# Designing a minibinder against acyl-CoA thioester hydrolase

A proline, flanked by a lysine and a glutamine, sits in a loop of acyl-CoA thioester hydrolase, our target. Nearby strands and another loop offer a mix of small nonpolar side chains and positive charges.

The target sequence: MIKHSHNVRVYYEDTDAGGIVYYANYLKFLERARTEWLRQMGTDQDILLERSVGFVVKRVEMDNHAPARFNELLCIQSEIVELKRASLVFKQIIISPNKQCLVSALIRVACVNLSNMKPQAIPDKILGEFSRVI

The starting binder, a helical design of 86 residues: GEEEEKKKKLEVLKDFMEMFDDFEEFYGEEADNKDFREFVEMLIDYAREKGDDDLAEALKEFAKENEKITLKALKDFLEEYRKKVL

All structures and binding effects described here are computed predictions, and none has been measured.

At the start, the binder's first helix runs past the target's Arg85, Lys58 and Pro119, while its second helix meets the target's Lys118, Gln120 and Ala121. Each candidate mutates the binder and is compared with the parent sequence, the best design so far.

1. What does lysine in place of Glu67 do? The candidate scores level with the parent sequence and is not kept. This binder loop position has no lasting contact with the target, whichever charge it carries.

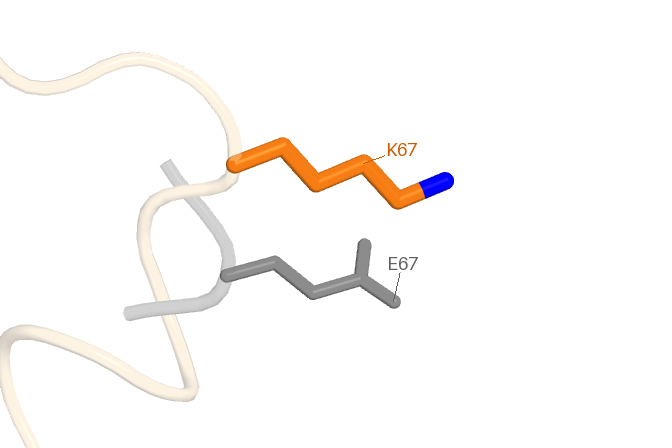
Lysine in place of Glu67, with the old side chain gray and the new one orange; target residues, blue in close-ups, are too distant to appear here. Throughout, dashed lines are the polar contacts of just the one model drawn; the description keeps to bonds found in a majority of the models.

2. How about asparagine in place of Asp21, with phenylalanine in place of Glu25? This pair scores below the parent sequence. On the first helix, Asp21 only grazes the target's Lys84, while Glu25 rests against its Arg108. The candidate cannot be placed reliably, so the cause is uncertain, but removing acids beside positive residues may hurt.

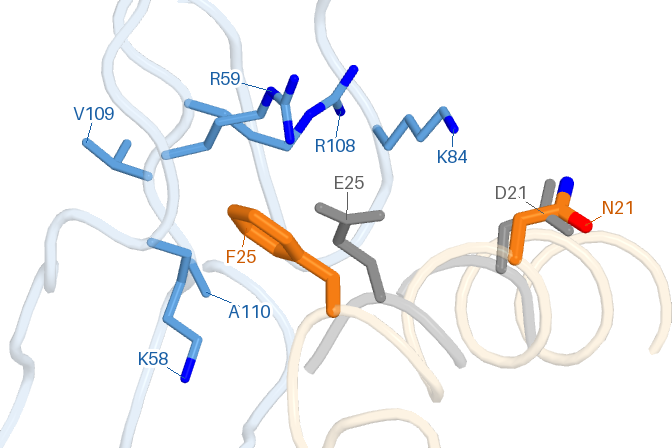
Asparagine in place of Asp21 and phenylalanine in place of Glu25, near the target's Lys58, Lys84 and Arg108.

3. What happens with glutamate in place of Asp15 and tryptophan in place of Phe26? The result falls below the parent sequence. Asp15 forms a salt bridge with the target's Arg85, and Phe26 lies against its Lys58, Ala110, Val112 and Pro119. Both replacements are larger and may fit poorly, though there is no trustworthy arrangement to inspect.

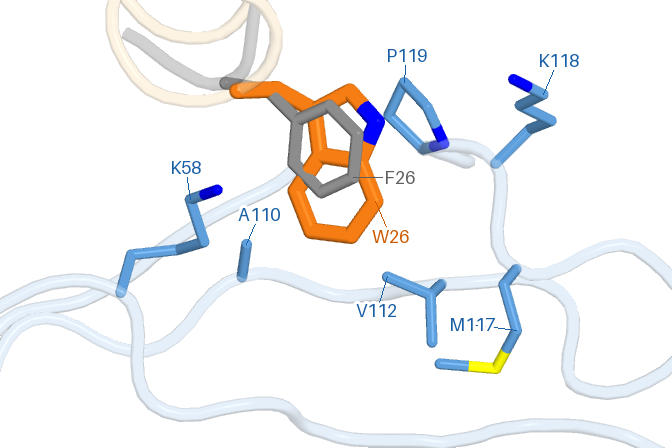
Tryptophan in place of Phe26, among the target's Lys58, Ala110, Val112 and Pro119.

4. How does lysine in place of Asp22 fare alongside glutamine in place of Tyr27? The candidate scores far below the parent sequence. Asp22 hydrogen-bonds to the target's Ser87 and Ala86 backbone, and Tyr27 leans on its Pro119. The new contacts are uncertain, but a positive charge near the target's Lys84 or the loss of the ring could be responsible.

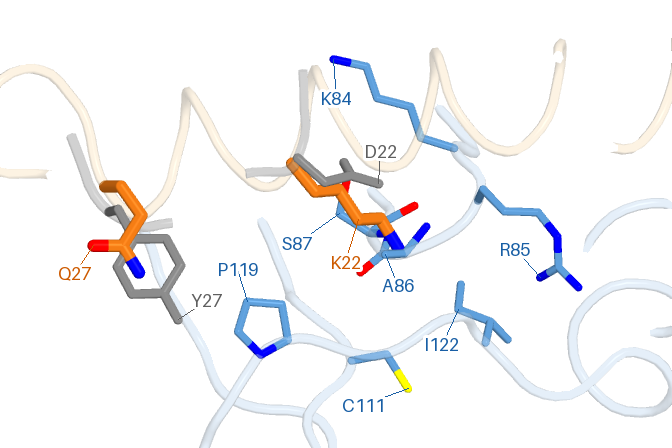
Lysine in place of Asp22 and glutamine in place of Tyr27, overlaid on the parent's pose beside the target's Lys84, Ala86, Ser87 and Pro119.

5. What about methionine in place of Phe26? It scores about even with the parent sequence, so phenylalanine stays. The flexible chain still touches the target's Lys58 and Ala110 but gives up its Val112 and Pro119, suggesting that the ring is dispensable.

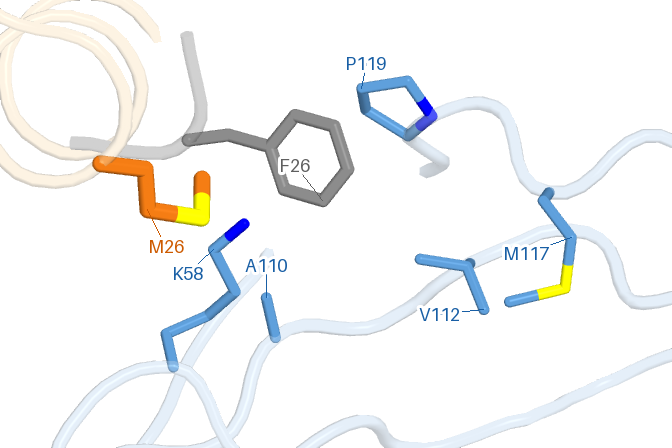
Methionine in place of Phe26, with the target's Lys58, Ala110, Val112 and Pro119.

6. On the second helix, what comes of valine in place of Phe36 and glutamine in place of Met42? Together they score below the parent sequence. Phe36 has no regular target partner, while Met42 lies against the target's Gln120. No dependable complex emerges, so the cost could lie at the interface or in the binder's own fold.

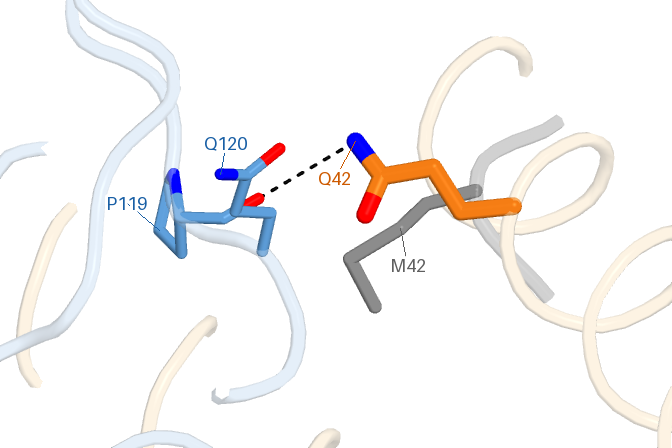
Glutamine in place of Met42, beside the target's Pro119 and Gln120.

7. Where does leucine in place of Tyr27 land? It roughly ties the parent sequence and is set aside. Leucine loses the ring's contact with the target's Pro119 and only brushes its Lys118. The binder's Phe23 now meets that proline, which may compensate.

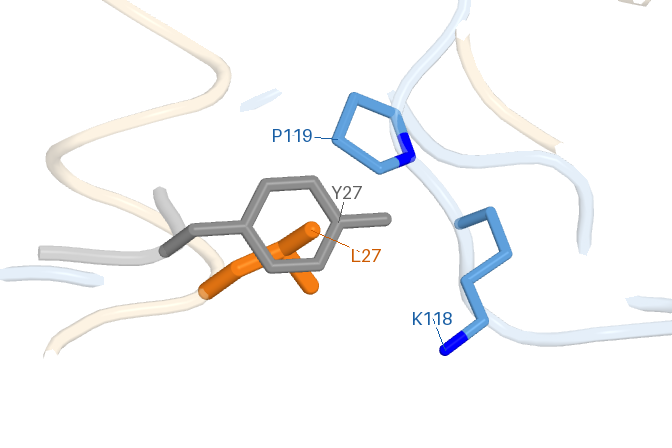
Leucine in place of Tyr27, near the target's Lys118 and Pro119.

8. What follows from leucine in place of Phe39 and asparagine in place of Met42? This candidate scores far above the parent sequence, and both mutations carry forward. Where Met42 rested on the target's Gln120, Asn42 hydrogen-bonds to its Asn113 and Asn116 and to the backbone of its Lys118 and Pro119. Leu39 skims the same loop, which Phe39 did not steadily touch. A short amide that both donates and accepts hydrogen bonds seems well suited here, although neither mutation is tested alone.

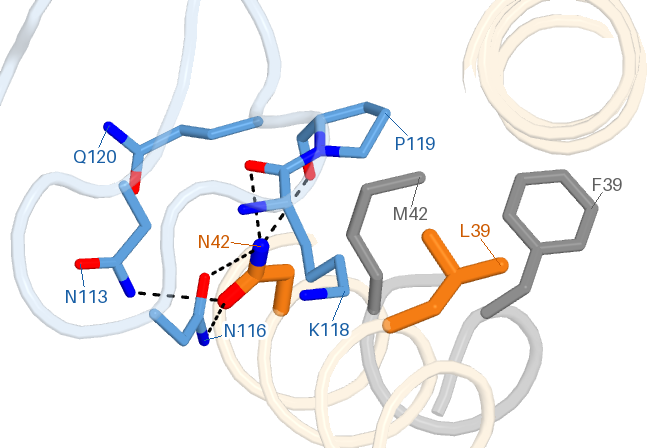
Leucine in place of Phe39 and asparagine in place of Met42, with the target's Asn113, Asn116, Lys118, Pro119 and Gln120.

9. What is the effect of leucine in place of Phe23? It scores far below the parent sequence. By now this first-helix ring sits against the target's Lys118 and Pro119, and with leucine the binder has no convincing placement. A broad, flat face probably covers proline and the lysine's carbon chain better than a branched side chain can.

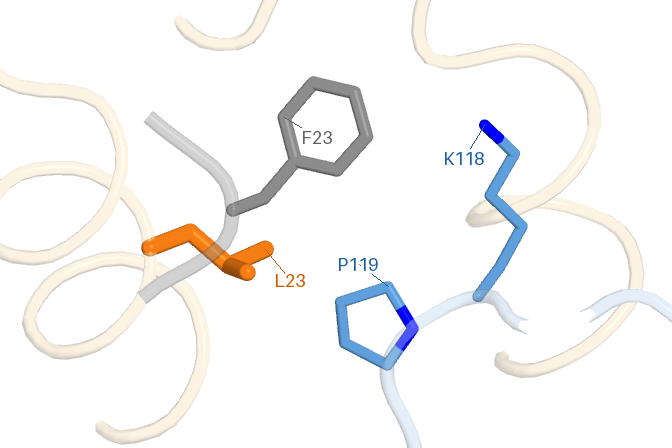
Leucine in place of Phe23, beside the target's Lys118 and Pro119.

10. How do glutamate in place of Asp35 and aspartate in place of Asn42 perform? They land far below the parent sequence, with no reliable geometry. Lengthening Asp35 could disturb its salt bridge with the target's Lys118. Aspartate at 42, unlike asparagine, cannot donate side-chain hydrogen bonds to the target's backbone. Either could explain the drop.

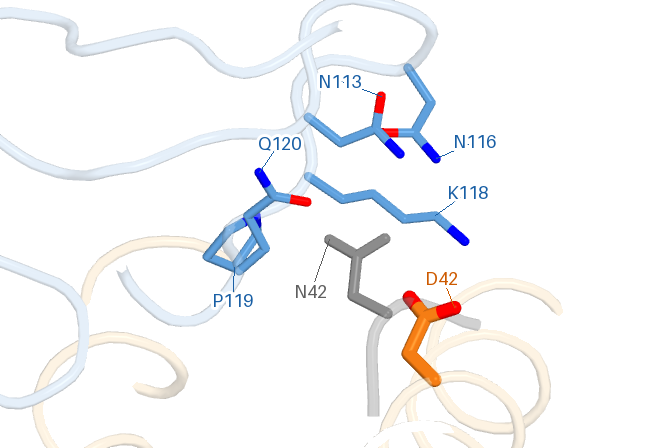
Aspartate in place of Asn42, with the target's Asn113, Asn116, Lys118 and Pro119.

11. And glutamate in place of Asp15, with leucine in place of Glu25? The pair scores far below the parent sequence. Glu15 keeps the salt bridge to the target's Arg85 but approaches its negatively charged Asp124. Leu25 loses a salt bridge to the target's Arg108, and the binder's Glu18 lets go of the target's Arg85. Repulsion and lost polar contacts may both contribute.

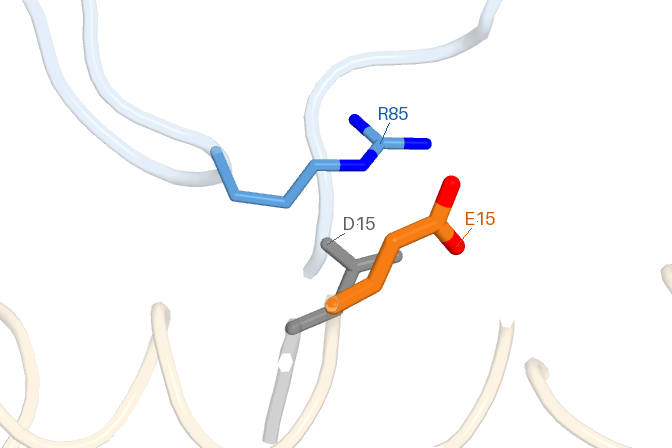
Glutamate in place of Asp15, next to the target's Arg85.

12. What does asparagine in place of Asp22 do? It scores above the parent sequence and is carried forward. Aspartate made a salt bridge to the target's Lys84 and a hydrogen bond to its Ser87; asparagine instead bonds to its Ala86 backbone and touches its Pro119. The binder's Glu18 also reaches that backbone. These gains appear to outweigh the lost salt bridges, including those from the binder's Asp15 and Glu25.

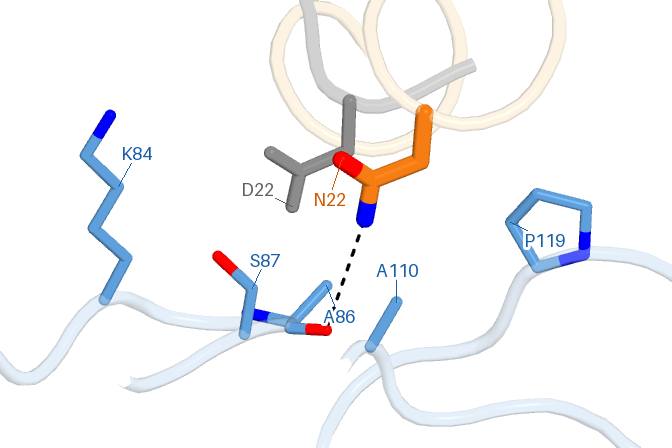
Asparagine in place of Asp22, among the target's Lys84, Ala86, Ser87 and Pro119.

13. How does methionine in place of Tyr27 compare? It comes in far below the parent sequence. Both side chains lie along the target's Lys118, but only tyrosine hydrogen-bonds to the backbone of its Met117. That bond was absent from the starting design, which may be why leucine was tolerated then.

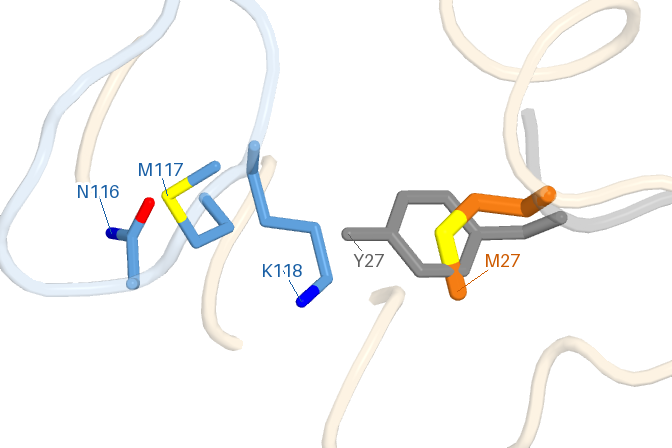
Methionine in place of Tyr27, near the target's Asn116, Met117 and Lys118.

14. What if methionine in place of Phe26 is combined with lysine in place of Glu67? The combination scores above the parent sequence, and both are kept. Met26 retains the ring's contacts with the target's Val56, Lys58 and Val112, while the binder's Asn22 takes over contact with the target's Ala110. Lys67 still has no steady partner. Elsewhere, the binder's Asp15 regains its salt bridge and its Leu39 settles against the target's Pro119. Each mutation was neutral alone in the starting design, so the gain may reflect their pairing or the altered background.

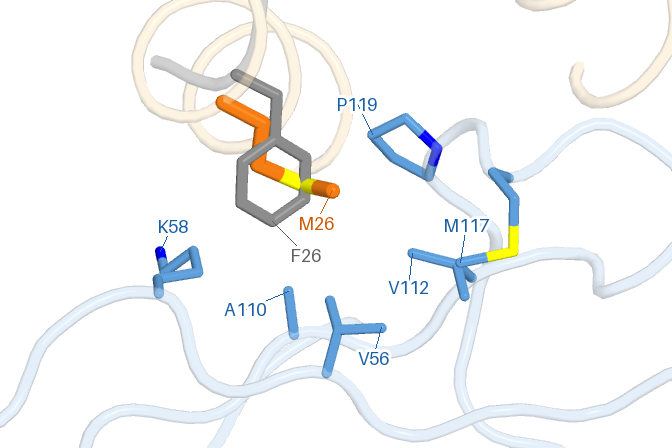
Methionine in place of Phe26, with the target's Val56, Lys58, Ala110 and Val112.

15. What about valine in place of Leu13 and histidine in place of Tyr81? The candidate scores on a par with the parent sequence and is not adopted. These positions, on the first and fourth helices, make no sustained target contact before or after.

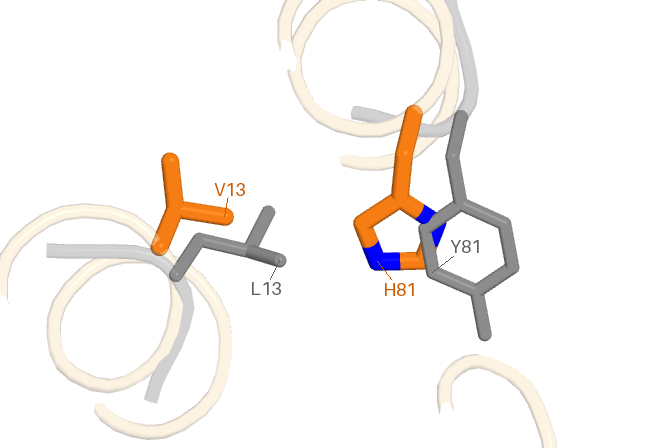
Valine in place of Leu13 and histidine in place of Tyr81, with no target residue near enough to draw.

16. How does leucine in place of Phe23 fare with threonine in place of Asp32? It scores far below the parent sequence, and its placement is unresolved. Asp32 lies in a binder loop without steady target contact. Given candidate 9, the likelier cause is losing the ring against the target's Lys118 and Pro119.

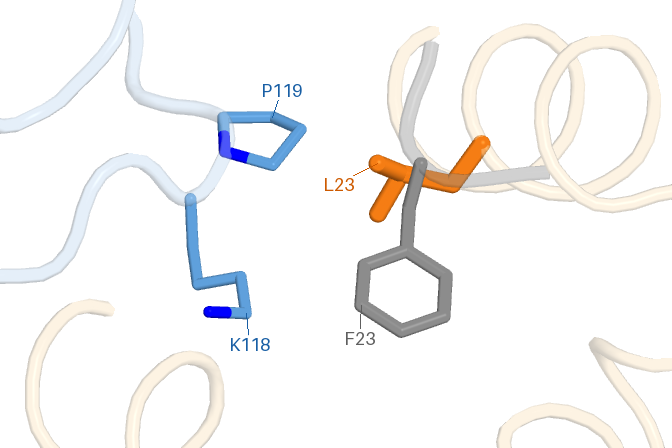
Leucine in place of Phe23, overlaid on the parent's pose near the target's Lys118 and Pro119.

17. And leucine in place of Phe23 alone, in this background? Again the candidate scores far below the parent sequence, with no credible docking. Removing the ring that covers the target's Lys118 and Pro119 is enough for a large loss without the loop mutation.

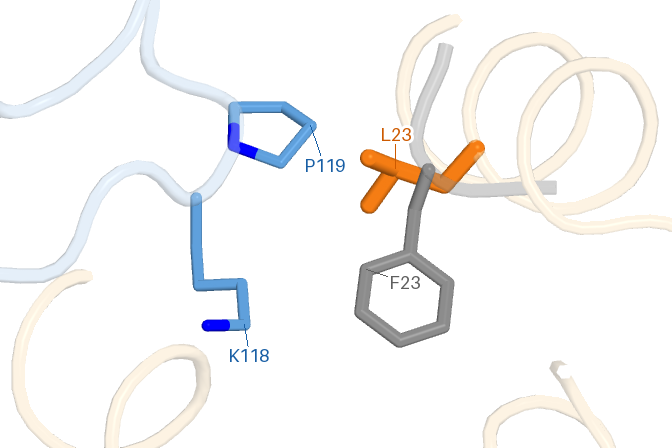
Leucine in place of Phe23 alone, laid onto the parent's pose with the target's Lys118 and Pro119.

18. What does aspartate in place of Glu65 do? It scores about the same as the parent sequence, which stays. The mutation shortens an acid on the third helix, and neither version steadily engages the target.

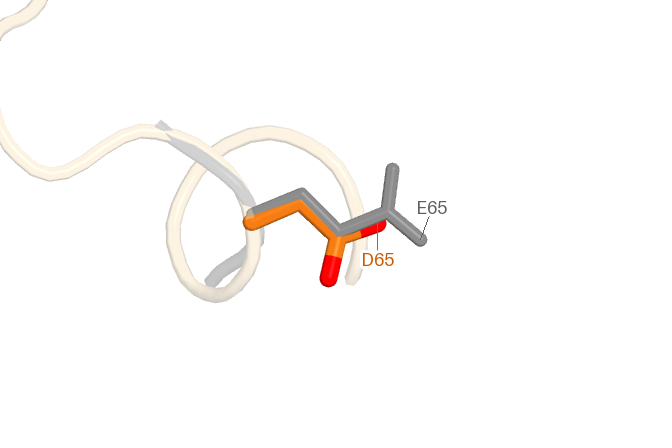
Aspartate in place of Glu65, with no target residue close enough to show.

The best design overall is candidate 14, which scores far above the start and has a confidently predicted interface. It carries the mutations to Asn22, Met26, Leu39, Asn42 and Lys67.

Its sequence: GEEEEKKKKLEVLKDFMEMFDNFEEMYGEEADNKDFRELVENLIDYAREKGDDDLAEALKEFAKENKKITLKALKDFLEEYRKKVL

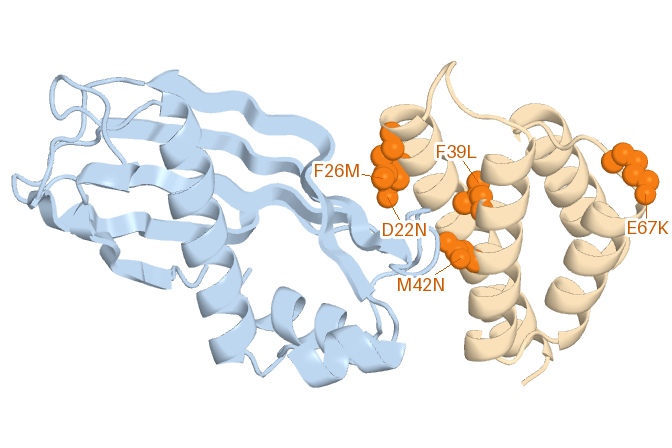
The final complex, with the target pale blue, the binder pale orange and the side chains that differ from the start as orange spheres.

The predictions favor a binder that surrounds the target's Lys118 and Pro119 and offers hydrogen bonds to nearby backbone. On the binder, that means an aromatic ring at 23, a hydrogen-bonding tyrosine at 27, and short neutral amides at 22 and 42, the latter tested together with leucine at 39. Position 26 suits a nonpolar side chain, methionine or phenylalanine, against the target's strands.

Around this center, the modelled interface pairs acids with the target's positive charges: binder Asp15 with target Arg85, binder Glu25 with target Lys58, and binder Asp35 and Glu38 with target Lys118.

The clearest things to avoid are leucine at 23 and, once the backbone hydrogen bond has formed, methionine at 27. Glutamate at 15, lysine at 22, nonpolar residues at 25, tryptophan at 26, glutamate at 35, and aspartate or glutamine at 42 also look unfavorable, though each was tried only alongside another mutation. Mutations confined to positions away from the interface make little predicted difference.